# Side-chain swaps in a minibinder for a Methylibium protein

The target is a methyltransferase domain-containing protein from Methylibium sp., possibly a single domain of it.

Target sequence: MVAALKGLGLKDRAMHPYDHFWDLRLGISTFGYHPAVGMADHPNFRVHYTPVPYSILFRILSHIGLAANDVFVDLGCGLGRTVFSAAWLGAKRAIGVEIEGSLVEQADRNRAKDRWRDRNVEFVCQSAESYAHAETTVIFMFHPFGEGTMTSVIRGLDQTLAQKPRRLRIAYLNPVHSRVLDASEQLVRIDHWPAQRHILSRNSRYDVGFWAAGGNADLAGVSHFSAAI

Starting binder: DEREEYREILREYVEDFFENFGDDYADDDDFDDEDEREFERFREEFFDVLDDDLDLLIEIARRYAKYPHFREFAMDLLVLLEVLRDIDR

Backbone model:
């Protein structure tokens, strides 16, 4: 065996057990590191994917009150962990927008599995600023892109909300460009979770910003995944 | 079988938490001697019944969810335990 090659990190990137549990439960693979087999001209795709931990994801989706009438969109969805989670939690539709074709292909392999084939899950290979939010009611973002792209996305979103006013909520994890959302005339910041600094917290924690449109958006009622338990 | 796979993952999850706990609190001034005693009690109680009835594990996790230092982990653990109990039924 090339034990030294195993020690080069290809085998050391074990999935956190909590995330392993949920990938198994959902019947998908959203493992954060994949060898770039067949992707020789794009080797960096396999080492840069880092999905949101399931634990914080479920808290976010519960907090924004994800419900059966929601059209959920993840901007920069990677392998689709958030999209499958939103669908599993009962969203009307769950859409992943991802510019990297190889990630979309892998996300589509998850979607093609028997338990997902007939569900309202879809992946779109395009830039986030090109996605039309005609029916979107929930947006998730995990530090997906820079300020210029964010400005274009929010401008387009503001137009769709002006044309078809509706209740909409945004969860923005690691919200480094939150000023763009704060400047929107359609969006109001409704909450903020500071990054966790407790030594007992697992892995890095991120600030989470929450915005809403559609009059007096209210997060009351559905507070957590545990309420269904 | 699939149930055994879930239980092994649960064991890994709990072991990962307790193994990394000491490193996580070494610099935390808000973690006093009483918190350390509660941590060791939590660890001991949970591992004493880990291969036992899921209802016992749920009861332990609910109790420790009341402690601020353990609440986040205990709540995440409860989600896993409830899902696993539903699979077993």
């Amino acid at each position: 065996m090339v034990a030294a090659l195993k020690g080069l990190g290809l085998k050391d990137r074990a999935m956190h057990p909590y995330d392993h549990f949920w990938d198994l439960r959902l019947g998908i693979s959203t493992f954060g590191y994949h060898p770039a087999v067949g992707m020789a001209d794009h080797p960096n795709f396999r080492v840069h994917y880092t999905p949101v931990p399931y634990s914080i994801l479920f808290r976010i989706l519960s907090h924004i009150g994800l419900a059966a009438n929601d059209v959920f969109v993840d901007l920069g969805c990677g392998l689709g962990r958030t999209v499958f989670s939103a669908a599993w939690l009962g969203a009307k539709r769950a859409i992943g927008v991802e510019i990297e074709g190889s990630l979309v292909e892998q996300a589509d392999r998850n979607r093609a599995k028997d338990r997902w084939r007939d569900r309202n899950v879809e992946f779109v290979c395009q830039s986030a600023e090109s996605y039309a939010h005609a029916e979107t009611t929930v947006i998730f973002m995990f530090h997906p892109f820079g300020e210029g792209t964010m400005t274009s996305v929010i401008r387009g979103l503001d137009q769709t909300l002006a044309q078809k006013p509706r209740r909409l909520r945004i969860a923005y994890l690691n919200p480094v460009h939150s000023r763009v959302l704060d400047a929107s005339e359609q969006l109001v910041r409704i909450d903020h979770w500071p990054a966790q600094r407790h030594i007992l917290s697992r892995n890095s924690r991120y600030d989470v910003g929450f915005w809403a449109a559609g009059g007096n958006a209210d997060l009351a009622g559905v507070s957590h995944f545990s309420a269904a338990i | 079988d699939e149930r055994e796979e879930y239980r092994e993952i649960l064991r890994e999850y709990v072991e990962d938490f307790f193994e990394n706990f000491g490193d996580d609190y070494a610099d935390d001034d808000d973690f006093d001697d009483e918190d350390e005693r509660e941590f060791e009690r939590f660890r001991e109680e949970f591992f004493d019944v880990l291969d036992d009835d899921l209802d016992l594990l749920i009861e332990i996790a609910r109790r420790y969810a009341k402690y601020p230092h353990f609440r986040e982990f205990a709540m995440d653990l409860l989600v896993l335990l409830e899902v696993l109990r539903d699979i077993d039924r």

All structures here are computer models, and every binding outcome is predicted from them rather than measured.

## Helix 1 and its neighbors

Step 1 makes E5P and D16P in binder helix 1, where Glu5 rests on target Leu24 and Asp16 grazes target His16. Relative to the starting design, our reference, the swaps greatly weaken the predicted association. No reliable pose emerges. Proline lacks the backbone NH that a helix needs, so either swap could disrupt helix 1.

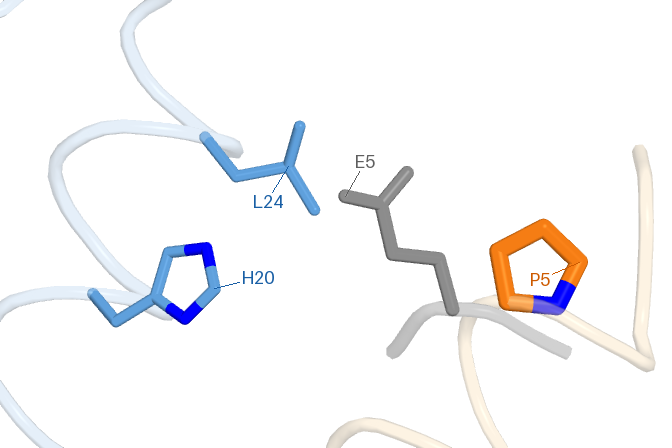
E5P, overlaid on the reference pose near target His20 and Leu24, with the old side chain gray, the new one orange and target residues blue. Here and below, any dashes link polar atoms that lie close in one sampled model; only those that persist from model to model count as bonds in the text.

Step 2 pairs E5N, again beside target Leu24, with F31I, at a binder loop residue with no lasting target contact. Predicted binding drops. Asn5 only brushes Leu24, and Ile31 makes no steady contact. The shorter Asn may give up useful packing, though the loop swap could also affect the fold.

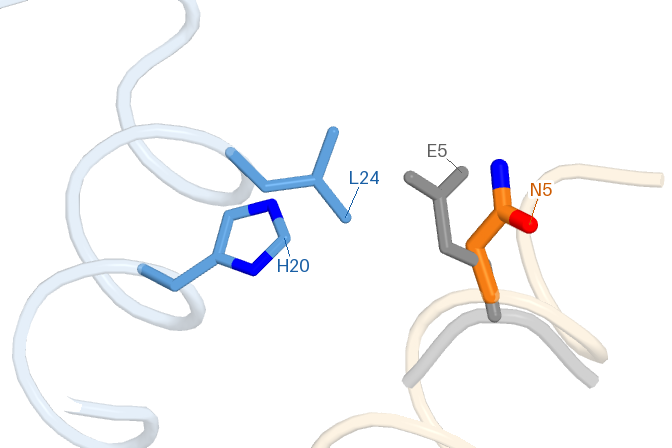
E5N beside target His20 and Leu24.

Step 3 combines D24Y and V83A. Binder Asp24, in helix 1, lies against target Ile199 and Leu200; Val83, in helix 4, against target Phe21, Trp22 and Arg25. The changes increase predicted affinity, and this design becomes the reference. Tyr24 packs on Leu200, while Ala83 keeps Phe21 and Trp22 and forms a backbone hydrogen bond with Arg25. Binder Ile87 also reaches Arg25, although Glu72 loses its salt bridge to target Arg59 and hydrogen bond to Ser201. A ring may suit the greasy loop better than a carboxylate, and Ala may let helix 4 sit closer, but their contributions cannot be separated.

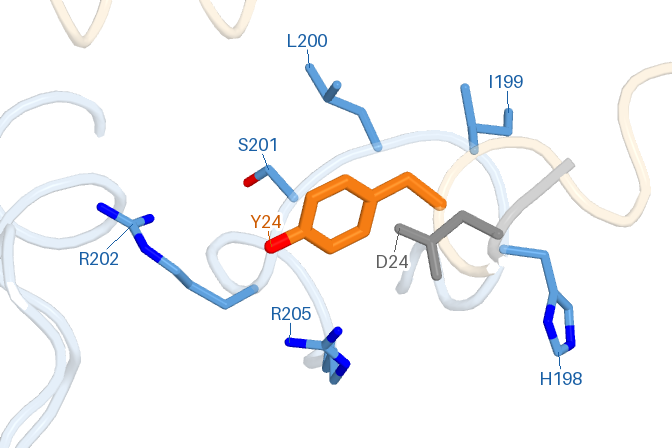
D24Y beside the target loop containing Ile199 and Leu200.

Step 4 tries Y13R and Y24F. Binder Tyr13 covers target His16, Pro17 and Tyr18, and Tyr24 touches target Leu200. The pair sharply reduces modeled binding, leaving no trustworthy pose. Trading a ring for a flexible charge at position 13 may spoil the packing, and losing the Tyr24 hydroxyl may matter too.

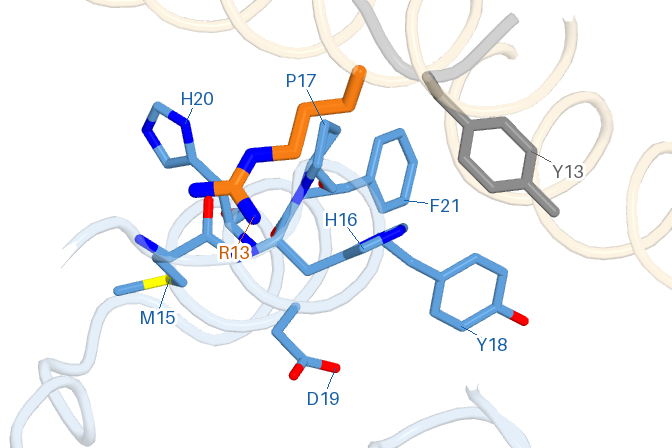
Y13R, overlaid on the reference pose near target His16, Pro17 and Tyr18.

Step 5 makes E12F, where the binder meets target Pro17, and L80K, where helix 4 meets target Tyr18, Phe21 and Trp22. Against the reference, the predicted association is far weaker. The model finds no dependable pose. Burying a lysine charge among aromatic rings is a likely cost, though Phe12 is not tested alone.

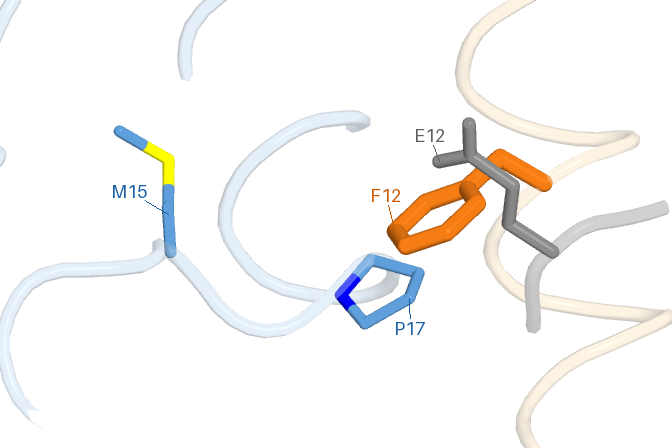
E12F, overlaid on the reference pose near target Met15 and Pro17.

## Around target Tyr18 and Trp22

Step 6 combines E12D and V79A, at binder residues touching target Pro17 and Trp22 respectively. Predicted binding is about unchanged, and the reference stays. Asp12 keeps Pro17, while Ala79 only skims target Tyr18, Trp22 and Ile229. Binder Tyr13 loses Pro17, but Phe73 gains target Leu200 and Asp76 a backbone hydrogen bond with Tyr18. These may offset the losses, or Val79 may contribute little to begin with.

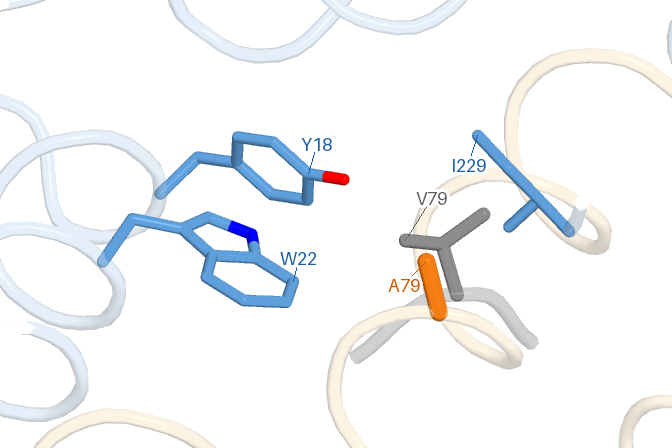
V79A among target Tyr18, Trp22 and Ile229.

Step 7 brings Y6L and D76R. Binder Tyr6 packs on target Phe21, Leu24 and Arg25 and hydrogen-bonds to the Arg25 backbone; Asp76 lies on target Tyr18. The changes decrease predicted affinity. Leu6 keeps the packing partners but loses the hydrogen bond. Arg76 retains Tyr18, reaches target Leu200 and bonds to the backbone of Ile199 and Ser201, and binder Glu2 pairs with target Arg115. The lost tyrosine, or a positive charge near target Arg59, may outweigh these additions.

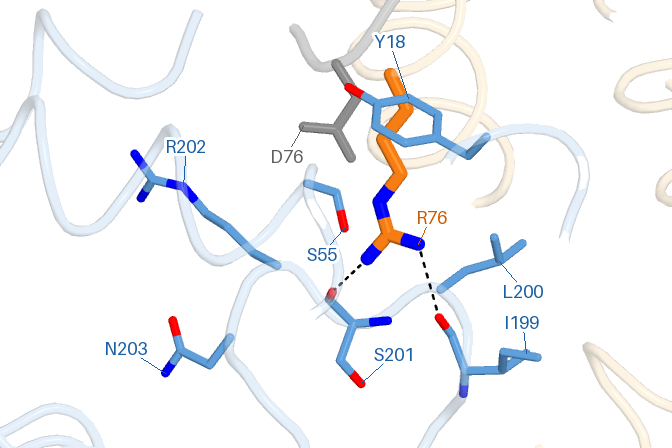
D76R near target Tyr18 and the loop from Ile199 to Asn203.

Step 8 is D16G alone, at a binder residue that hydrogen-bonds to target His16 in the reference. The swap leaves modeled binding essentially as it was and is not kept. Gly16 has no steady contact, while helix 4 picks up contacts with target His198, Ile229 and Tyr18. The His16 bond appears dispensable.

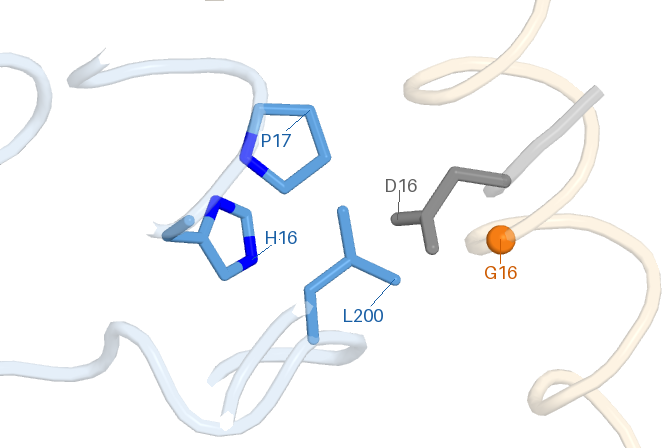
D16G near target His16, Pro17 and Leu200.

Step 9 is V79F, at the helix 4 residue resting on target Trp22. It strengthens the predicted association and gives a new reference. Phe79 reaches beyond Trp22 to target Phe58, Trp88 and Ile229, while binder Leu80 lets go of Trp22. The ring probably fills a hydrophobic pocket that Val and Ala are both too short to use, which would explain why shrinking this residue mattered so little.

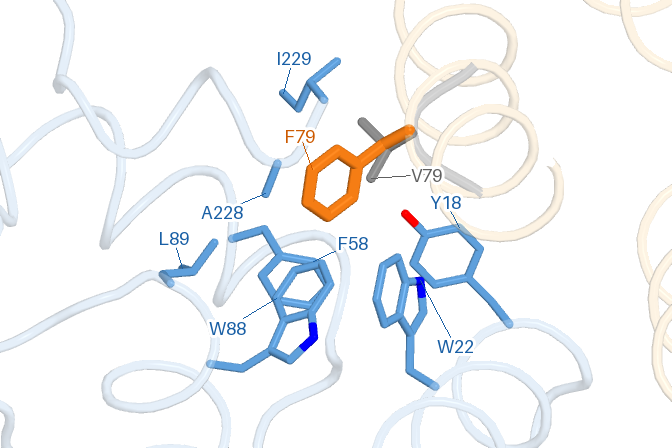
V79F among target Trp22, Phe58, Trp88 and Ile229.

## Facing target Phe21 and the Leu200 loop

Step 10 pairs I9V with F70V. Binder Ile9 sits on target Pro17, His20 and Phe21; Phe70, in helix 4, has no lasting target contact. Binding is predicted to fall. Val9 keeps the same partners and Val70 gains none, so the contacts do not explain the loss. A looser fit at position 9 or poorer packing within the binder is possible.

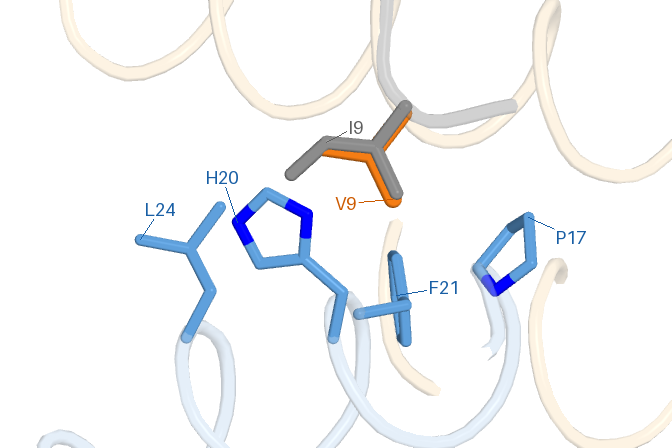
I9V against target Pro17, His20 and Phe21.

Step 11 makes I9Y at that same site, plus Y24F, where binder Tyr24 now rests on target Ile199. The changes greatly decrease predicted affinity. The pose shifts: Tyr9 trades target Pro17 for Leu24, and Phe24 touches target Leu10 and Ile199. Binder Tyr13 loses target His16, and Glu72 loses Arg59. Tyr may be too bulky for position 9, but Y24F also appeared in step 4 and remains a suspect.

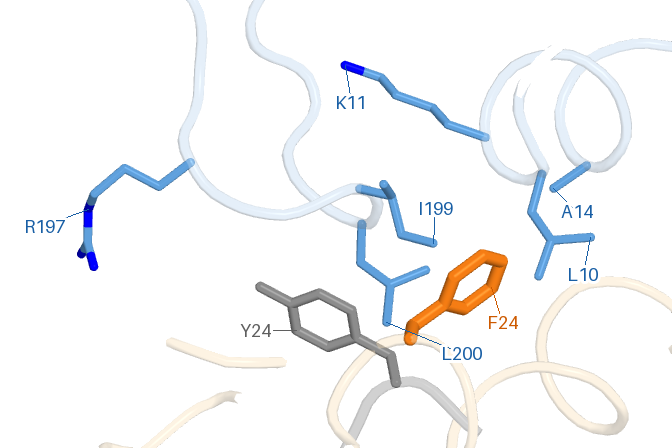
Y24F near target Leu10, Ile199 and Leu200.

Step 12 is F73V, at a helix 4 residue that just brushes target Leu200. The swap reduces modeled binding. Val73 only grazes target Arg59. Such faint contacts explain little; the ring may support the binder's fold, and β-branched Val is also less suited to a helix.

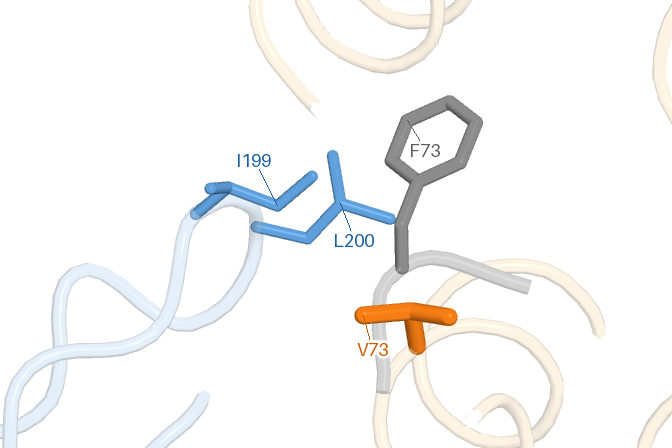
F73V near target Ile199 and Leu200.

Step 13 is F17H, at a helix 1 residue with no steady target contact. Relative to the reference, the predicted association hardly changes, and the swap is not kept. His17 makes no steady contact either, so this pose seems to tolerate a more polar ring here.

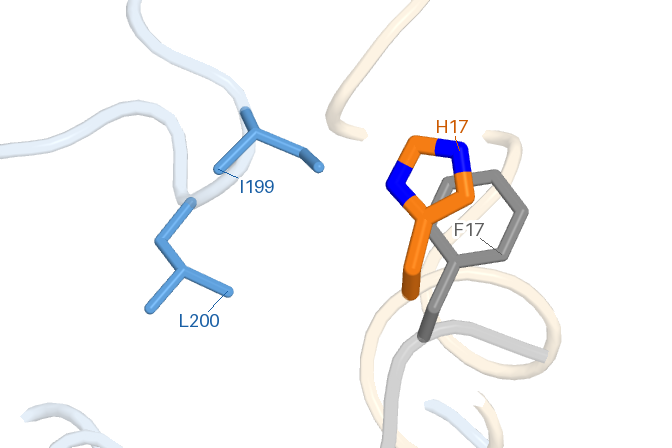
F17H near target Ile199 and Leu200.

## Helix 4 near target Arg59

Step 14 combines F21L and E72F. Binder Phe21, in helix 1, lightly touches target Ile199 and Leu200; Glu72 lies against target Arg59 and Leu200. Predicted binding stays about level, so the reference stands. Leu21 has no steady contact, and Phe72 keeps Glu's partners. In this pose, packing at position 72 may matter more than charge.

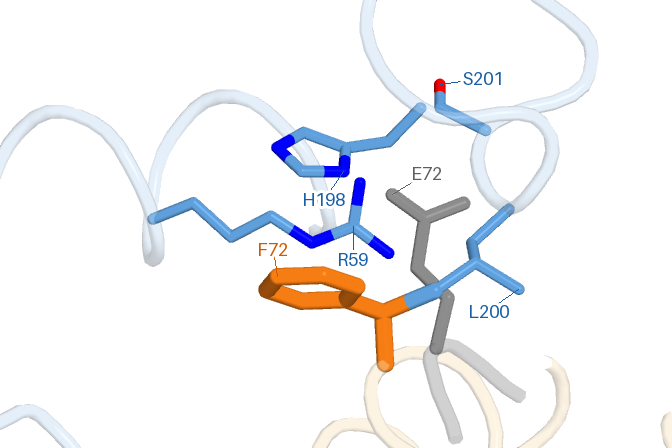
E72F beside target Arg59 and Leu200.

Step 15 makes E72M at that site, together with D76E. Binder Asp76 packs on target Tyr18, shares a backbone hydrogen bond with it and forms a salt bridge to target Arg59. The changes decrease predicted affinity sharply. Met72 merely skims target Arg59 and Asn203. Glu76 touches Tyr18 and Ser55 but loses the hydrogen bond and pairs with target Arg202 instead. With step 7, this suggests that position 76 needs a short acid, though the lost packing at 72 may contribute.

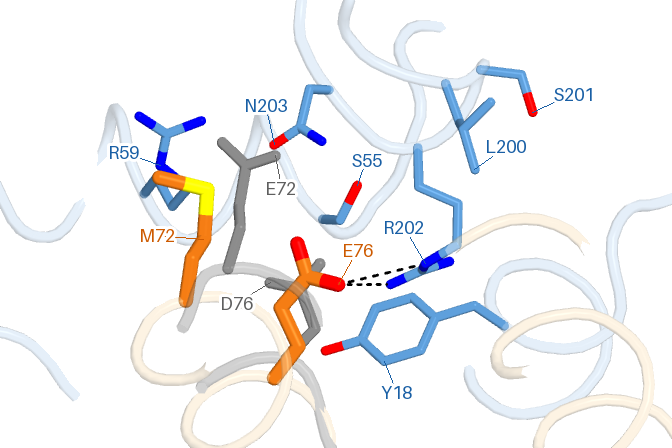
D76E and E72M near target Tyr18, Ser55, Arg59 and Arg202.

Step 16 pairs E8S in helix 1 with M75D in helix 4; neither old residue touches the target steadily. The swaps boost modeled binding and are carried forward. Ser8 still has no lasting contact, while Asp75 packs on target Ser226 and hydrogen-bonds to its backbone. The pose shifts: binder Glu72 gives up packing on Arg59 and bonds to the backbone of target Ile199 and Leu200, Phe79 gains target His224, and Tyr24 leaves Ile199. A carboxylate accepting a backbone NH plausibly anchors helix 4, but neither swap is tested alone.

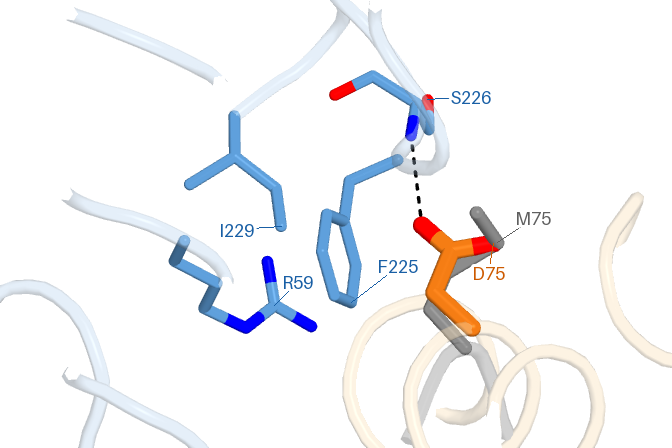
M75D near target Phe225, Ser226 and Ile229.

## The interface as a whole

The best design carries E8S, D24Y, M75D, V79F and V83A. It has a confidently modeled interface and is predicted to bind far better than the start.

Final binder: DEREEYRSILREYVEDFFENFGDYYADDDDFDDEDEREFERFREEFFDVLDDDLDLLIEIARRYAKYPHFREFADDLLFLLEALRDIDR

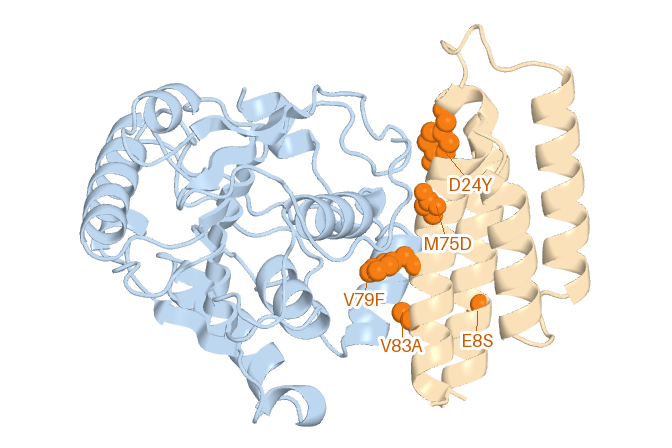
The final complex, with the target pale blue, the binder pale orange and side chains that differ from the start as orange spheres.

The predictions favor hydrophobic packing on the target's Pro17 to Arg25 helix, using binder Tyr6, a medium-sized Ile9, Tyr13, Leu80 and a small Ala83. The clearest single gain is an aromatic ring at binder position 79, in the pocket lined by target Trp22, Phe58 and Trp88. Binder Tyr24 and Phe73 suit the target's Leu200 loop.

Around this packing, the models favor short acids: binder Asp76 toward target Tyr18 and Arg59, and Asp75 toward the Ser226 backbone. Binder Glu72 bonds to the Leu200 loop, although Phe was tolerated there in an earlier pose.

The predictions argue against shrinking binder Phe73. More tentatively, because these swaps came in pairs, they argue against prolines in helix 1, positive charges at positions 13, 76 and 80, lengthening Asp76, resizing Ile9 and removing the Tyr24 hydroxyl.